Designing a nanobody against an anti-anti-sigma factor

The target is an anti-anti-sigma factor from Telmatospirillum, or possibly one domain of it. The site spans a strand, a helix and nearby loops.

Target sequence: MDQSDDTCVTLVLDDARTVATADETLLLLREALHQDLPVTIDCTALTASDLSFIQLLLAGQRAFSAAGRDLAVRATEGGPLEAALKAGGFLGSSDICDFITFTA

Starting nanobody: QVQLVESGGGLVQAGDSLRLACAASGISDDIGGMGWFRQAPGKEREYIARINRSGRLLYYADSVKGRYTISRDNAKNTAYLQMNSLKPEDTANYYCAADPDDNLSTKAEDVLYWGQGTQVTVSS

Modelled complex:
């Protein structure tokens, strides 16, 4: 086990996470996957989101699940990720909302 | 040569919050990975948390997961440790650590740069 004293990692995804930043977001998700630890994606400081970010989160969830690990996401209630999920028709879907926690 | 100066320690009551800061300076502007350790009286220095160069990967030891948050402001070359829901067991001298190679070890004996420490005392 690499870095035996770590028990979890948080990946901070702040700023705008849209198609314009999707390549950077993908690289960060890959880096988090390579940590071989439980991962929480902290989106509470996100300023913008679109469908591309939702698709990257879904791809990340599938990659983590295939590796036998859970991916968790924290987001702000009423924030950009929730708005993008609503606009895309994802609110109420268990496929994506089960691993996202909205906080005030 | 990297110099690390911690601040923000003090005496607080159980349940309180405290924010520690570690200002880094030196010949090189590239500080790399940063982190925090603590040492309670009579105990060995214990790893708490570390953060990579970009500030986007935050790692935590199990003992502090959920209560502490590490962050950094690279414009100020400063790392922060936000400590919430403090307990008397958190009483310790808190040390900032750094590694220019963005590979800060969780083992105290492998850490390249230390600050002088800042005392946090949590009373009931």
């Amino acid at each position: 086990m690499d870095q035996s004293d770590d028990t979890c990692v948080t990946l901070v995804l702040d700023d705008a996470r849209t198609v314009a930043t999707a390549d950077e977001t993908l690289l960060l998700l890959r880096e988090a996957l390579h940590q071989d630890l439980p991962v929480t994606i902290d989106c509470t400081a996100l300023t913008a989101s679109d469908l591309s970010f939702i698709q990257l989160l879904l791809a990340g969830q599938r990659a983590f699940s295939a590796a036998g690990r859970d991916l968790a996401v924290r987001a702000t209630e009423g924030g950009p990720l929730e708005a993008a999920l609503k606009a895309g028709g994802f609110l109420g879907s268990s496929d994506i909302c089960d691993f996202i926690t909205f906080t005030a | 040569q990297v110099q690390l100066v911690e601040s923000g320690g003090g005496l607080v009551q159980a349940g309180d919050s405290l924010r520690l800061a570690c200002a880094a300076s030196g010949i090189s502007d590239d500080i790399g990975g940063m982190g925090w350790f603590r040492q309670a009286p009579g105990k060995e220095r214990e790893y708490i948390a570390r953060i990579n160069r970009s500030g986007r990967l935050l790692y935590y030891a199990d003992s502090v997961k959920g209560r502490y948050t590490i962050s950094r402001d690279n414009a100020k070359n400063t790392a922060y440790l936000q400590m919430n829901s403090l307990k008397p067991e958190d009483t310790a001298n808190y040390y900032c650590a750094a590694d220019p190679d963005d590979n800060l070890s969780t083992k105290a004996e492998d850490v390249l740069y230390w600050g002088q420490g800042t005392q946090v005392t949590v009373s009931s």

Numbering runs sequentially along each chain, not by an antibody scheme. Initially, the binder's CDR2 region pairs backbone to backbone with the target strand at Thr10 and Val12. All structures and outcomes here are computed predictions, and none has been confirmed by experiment.

What happens on changing binder leucine 57 to aspartate, where leucine rests against target Leu11 and Glu31? Predicted affinity decreases sharply. No reliable pose emerges, but a negative charge probably suits neither hydrophobic Leu11 nor acidic Glu31.

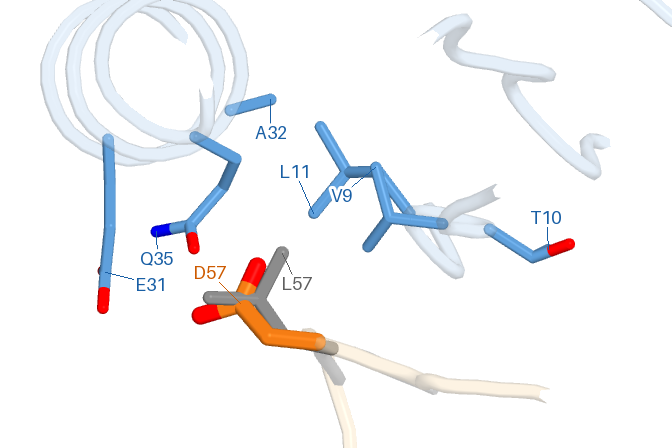
Leucine 57 (gray) to aspartate (orange), overlaid on the earlier pose, with target residues including Leu11 and Glu31 in blue. Here and below, any dashes link polar atoms that lie close in one sampled model; the text goes by what most predictions agree on, which may be fewer bonds.

What about leucine 57 to asparagine, a neutral group beside the same target residues? Again predicted affinity decreases greatly, and the binder's placement is uncertain. Charge alone therefore seems insufficient as an explanation, and lost hydrophobic packing fits both results.

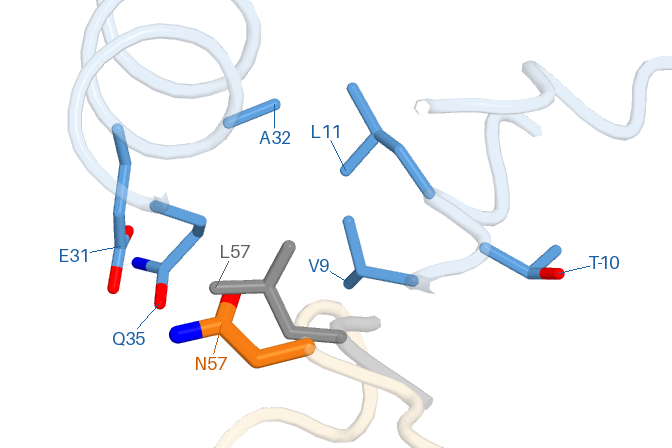
Leucine 57 to asparagine, overlaid on the earlier pose, near target Leu11 and Glu31.

How does arginine 56 to tyrosine fare together with leucine 58 to glutamate? Arg56 forms salt bridges with target Asp14 and Asp15, touches Leu28 and lies near Arg17, while binder Leu58 contacts target Thr10 and Val12. Predicted affinity increases, and this design becomes the parent sequence, the basis for further substitutions. Tyr56 hydrogen-bonds to target Arg17 and still touches Leu28, and both positions keep their backbone pairing. Relieving repulsion between the arginines may help, though neither substitution is tested alone.

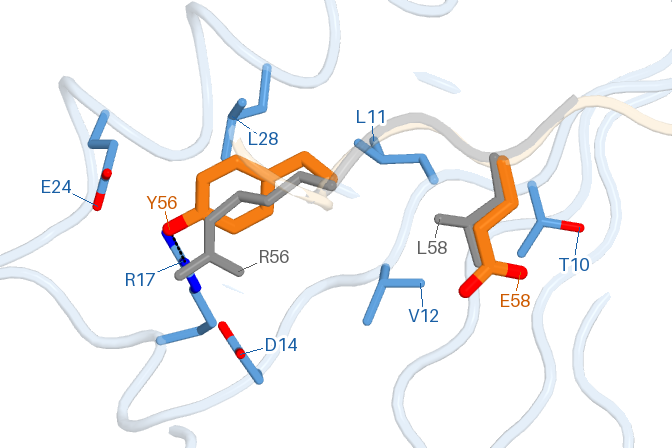
Arginine 56 to tyrosine and leucine 58 to glutamate, with target Thr10, Val12, Arg17 and Leu28.

What follows from leucine 57 to histidine, with leucine now touching target Val9, Leu11 and Glu31? A large decrease in predicted affinity results, without a dependable pose. A polar ring probably fits this largely hydrophobic patch poorly.

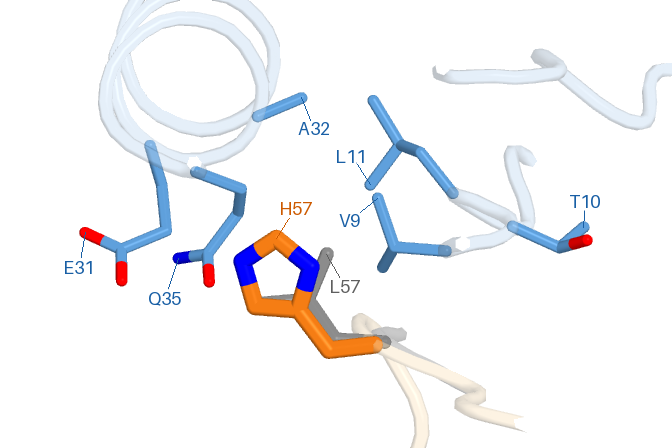
Leucine 57 to histidine, overlaid on the earlier pose, near target Val9, Leu11 and Glu31.

Binder Tyr59 lies against target Asp6 and Val9 and hydrogen-bonds to Gln35, so what does tyrosine 59 to aspartate do? Predicted affinity decreases steeply. The pose is unresolved, but losing the ring and placing an acid near target Asp6 are plausible costs.

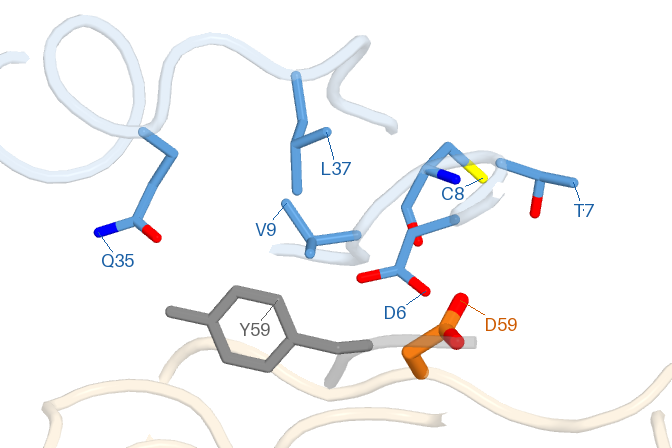
Tyrosine 59 to aspartate, with target Asp6, Val9 and Gln35.

What if leucine 57 to isoleucine accompanies glutamate 58 to leucine? The former position touches target Val9, Leu11 and Glu31, and the latter Thr10 and Val12. Predicted affinity decreases greatly, leaving no trustworthy pose. Isoleucine's branch near the backbone may disturb packing, but its effect cannot be separated from the reversion at 58.

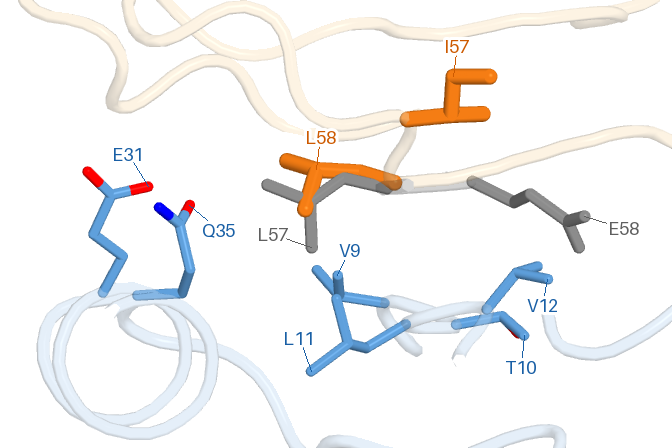
Leucine 57 to isoleucine and glutamate 58 to leucine, with target Val9 through Val12.

How does leucine 57 to glutamine fare against target Val9, Leu11 and Glu31? Predicted affinity decreases sharply. Gln57 hydrogen-bonds to target Glu31 and Gln35, but these bonds apparently cannot replace leucine's packing.

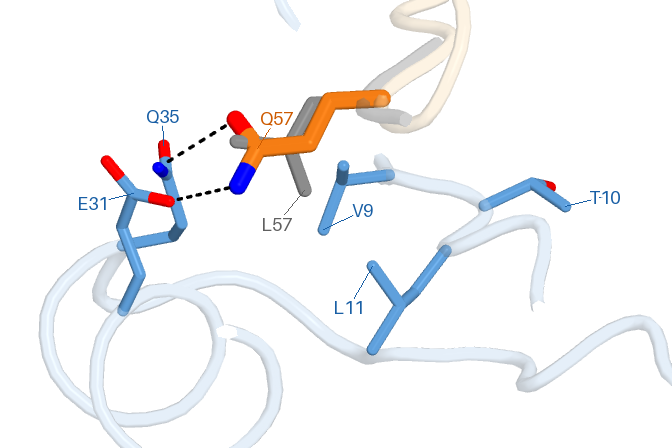
Leucine 57 to glutamine, with target Leu11, Glu31 and Gln35.

What comes of asparagine 52 to serine, at a binder position with no consistent target contact? Predicted affinity increases, and Ser52 joins the parent sequence. The binder shifts, bringing Ser52, Ser54 and the Arg53 backbone into hydrogen bonds with target Glu31, while binder Tyr47 leaves target Asp5 and Asp6. The smaller side chain may let the loop settle against the helix.

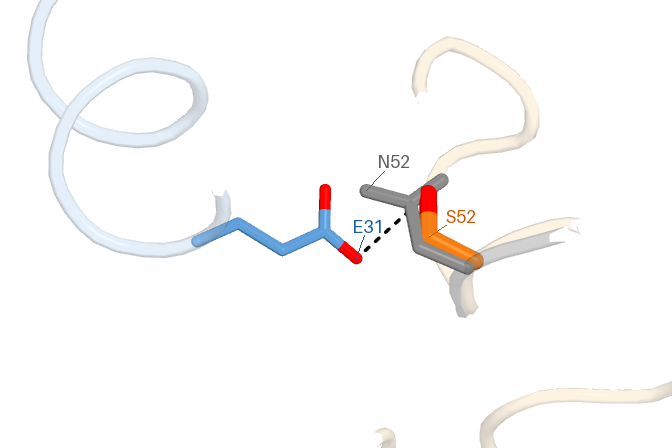
Asparagine 52 to serine near target Glu31, with the old binder overlaid on the new pose.

With binder Leu57 now touching target Ala32 as well as Val9, Leu11 and Glu31, what does leucine 57 to tyrosine bring? Predicted affinity decreases greatly. No clear pose forms, and the ring may simply be too bulky here.

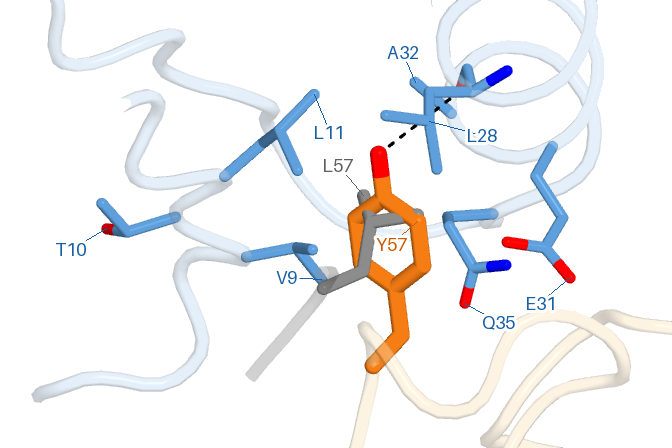
Leucine 57 to tyrosine, with target Val9, Leu11, Glu31 and Ala32.

And leucine 57 to lysine, among those same neighbors? The decrease in predicted affinity is again large, and the placement unreliable. Lysine could in principle pair with target Glu31, but burying its charge probably costs more.

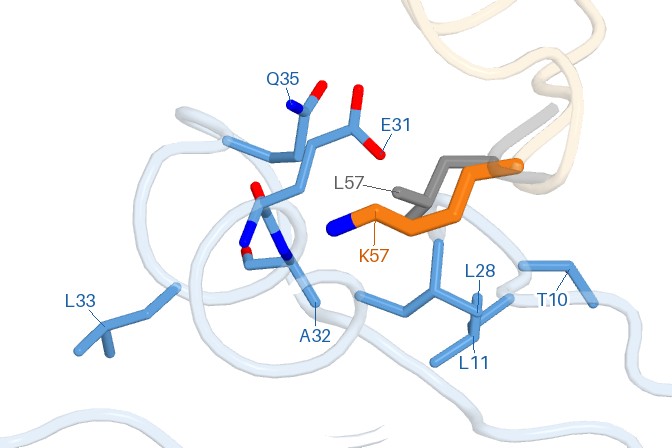
Leucine 57 to lysine, overlaid on the earlier pose, near target Leu11, Glu31 and Ala32.

In the binder's CDR3, what do leucine 104 to phenylalanine and alanine 108 to glutamate do, when neither old residue steadily touches the target? Predicted affinity is about unchanged, so the parent sequence stays. Phe104 reaches target Val9 and Gln35, while Glu108 finds no lasting partner. Losses elsewhere, including backbone bonds from binder Arg53 and Ser54 to target Glu31, may offset the gain.

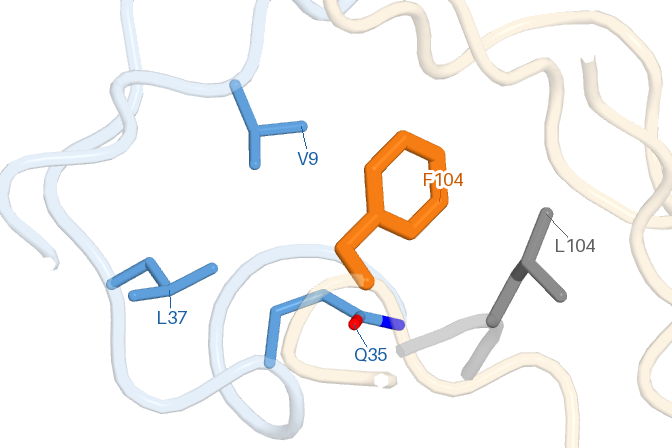
Leucine 104 to phenylalanine near target Val9 and Gln35, with the old binder overlaid on the new pose.

What about aspartate 101 to glutamine, where the binder backbone hydrogen-bonds to target His34? Predicted affinity holds roughly steady, and the substitution is not kept. The bond persists, presumably because it needs no particular side chain.

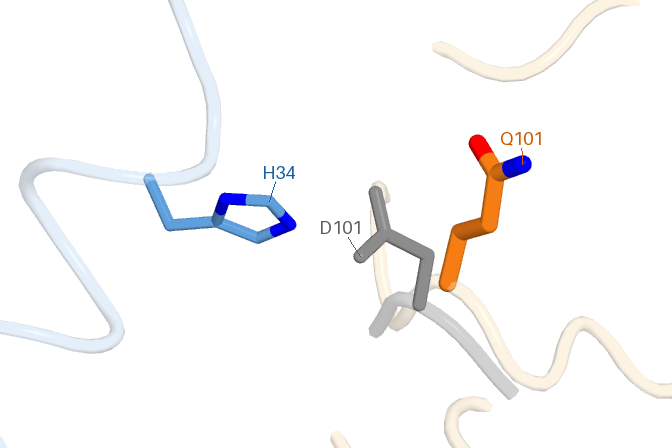
Aspartate 101 to glutamine, with target His34.

Binder Glu58 pairs with the backbone of target Thr10 and touches Val12, so what follows glutamate 58 to glutamine? Predicted affinity decreases steeply. Those contacts survive and do not explain the result. The pose shifts, however: binder residues 52 to 54 lose hydrogen bonds to target Glu31, and binder Tyr47 returns to target Asp5 and Asp6.

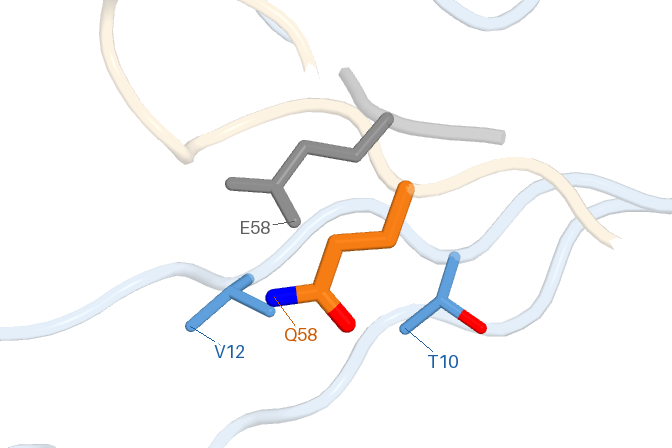
Glutamate 58 to glutamine, with target Thr10 and Val12.

What is the effect of arginine 50 to glutamine, given that arginine hydrogen-bonds to target Gln35? Predicted affinity decreases greatly. Gln50 has no stable target contact, and the binder moves, its Tyr59 engaging target Gln35 while its residues 52 to 54 lose bonds to target Glu31. Arg50 may help hold the parent's orientation.

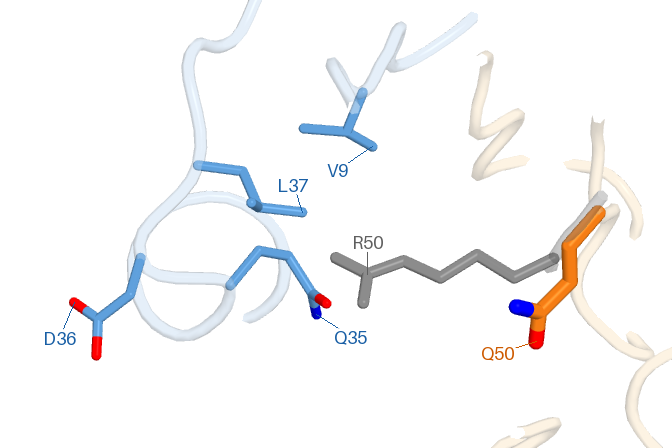
Arginine 50 to glutamine, with target Val9, Gln35 and Asp36.

What does leucine 104 to phenylalanine do alone, replacing a residue without lasting target contact? Predicted affinity increases, and Phe104 enters the parent sequence. It nestles against target Val9 and Gln35 and bonds to Gln35 through its backbone, while binder Asn103 gains a hydrogen bond to the backbone of target His34. The larger ring probably fills space that leucine leaves empty, and the comparison suggests that Glu108 cancels this benefit in the paired design.

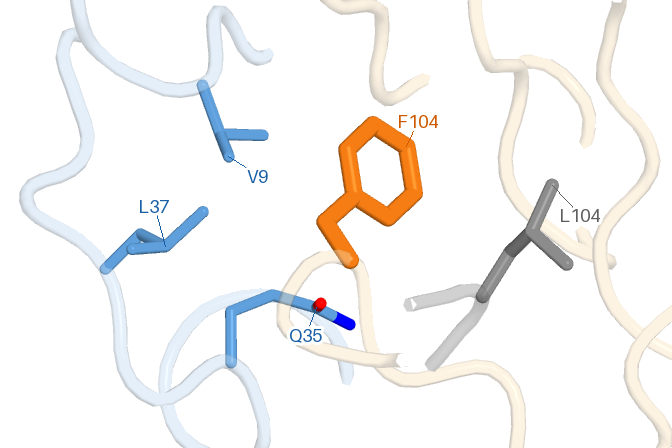
Leucine 104 to phenylalanine near target Val9, Gln35 and Leu37, with the old binder overlaid on the new pose.

How about serine 105 to tyrosine, where serine only grazes target Asp36 and Leu37? Predicted affinity decreases sharply. Tyr105 presses against both and bonds to the Asp36 backbone, but binder backbone bonds to target Glu31 and His34 disappear. Its bulk may push the loops out of position.

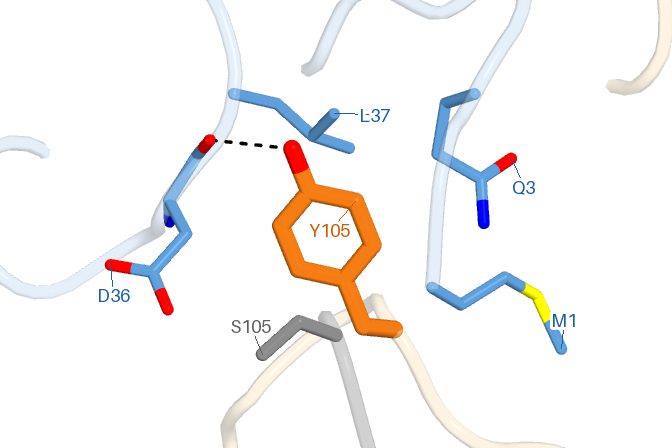
Serine 105 to tyrosine, with target Asp36 and Leu37.

What results from tyrosine 56 to phenylalanine with glutamate 58 to threonine? Tyr56 touches target Leu13 and Leu28 and hydrogen-bonds to Asp15 and Arg17, while binder Glu58 rests on target Val12. Predicted affinity decreases, and the parent sequence stands. Backbone pairing remains, but Phe56 loses the hydroxyl's bonds and the Leu13 contact, and Thr58 no longer touches Val12. Either substitution could be responsible.

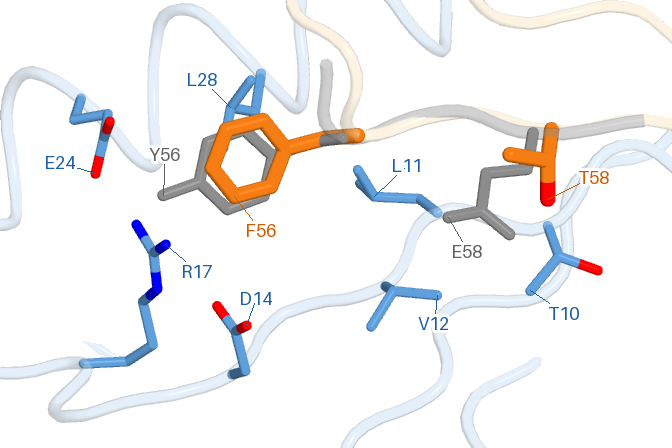
Tyrosine 56 to phenylalanine and glutamate 58 to threonine, with target Val12, Arg17 and Leu28.

The best design carries Ser52, Tyr56, Glu58 and Phe104. Its predicted affinity increases greatly over the start, and its interface is modelled with confidence.

Final sequence: QVQLVESGGGLVQAGDSLRLACAASGISDDIGGMGWFRQAPGKEREYIARISRSGYLEYYADSVKGRYTISRDNAKNTAYLQMNSLKPEDTANYYCAADPDDNFSTKAEDVLYWGQGTQVTVSS

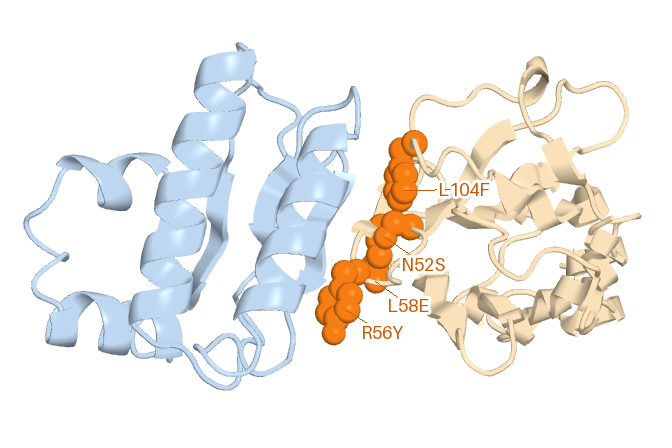
The final complex, with the target pale blue, the binder pale orange and substituted side chains as orange spheres.

The predictions favor a binder that pairs its backbone with target Thr10 and Val12 and keeps leucine at 57 against target Val9, Leu11 and Ala32. On either side they favor tyrosine at 56, offering both packing and a hydroxyl for target Asp15 and Arg17, and glutamate at 58. A small serine at 52 suits hydrogen bonding to target Glu31, phenylalanine at 104 covers target Val9 and Gln35, and binder Arg50 and Tyr59 are worth retaining.

They disfavor polar, charged or aromatic replacements at 57, glutamine at 50 or 58, aspartate at 59 and bulky tyrosine at 105. New contacts appear most useful when they leave the hydrogen bonds around target Glu31 intact.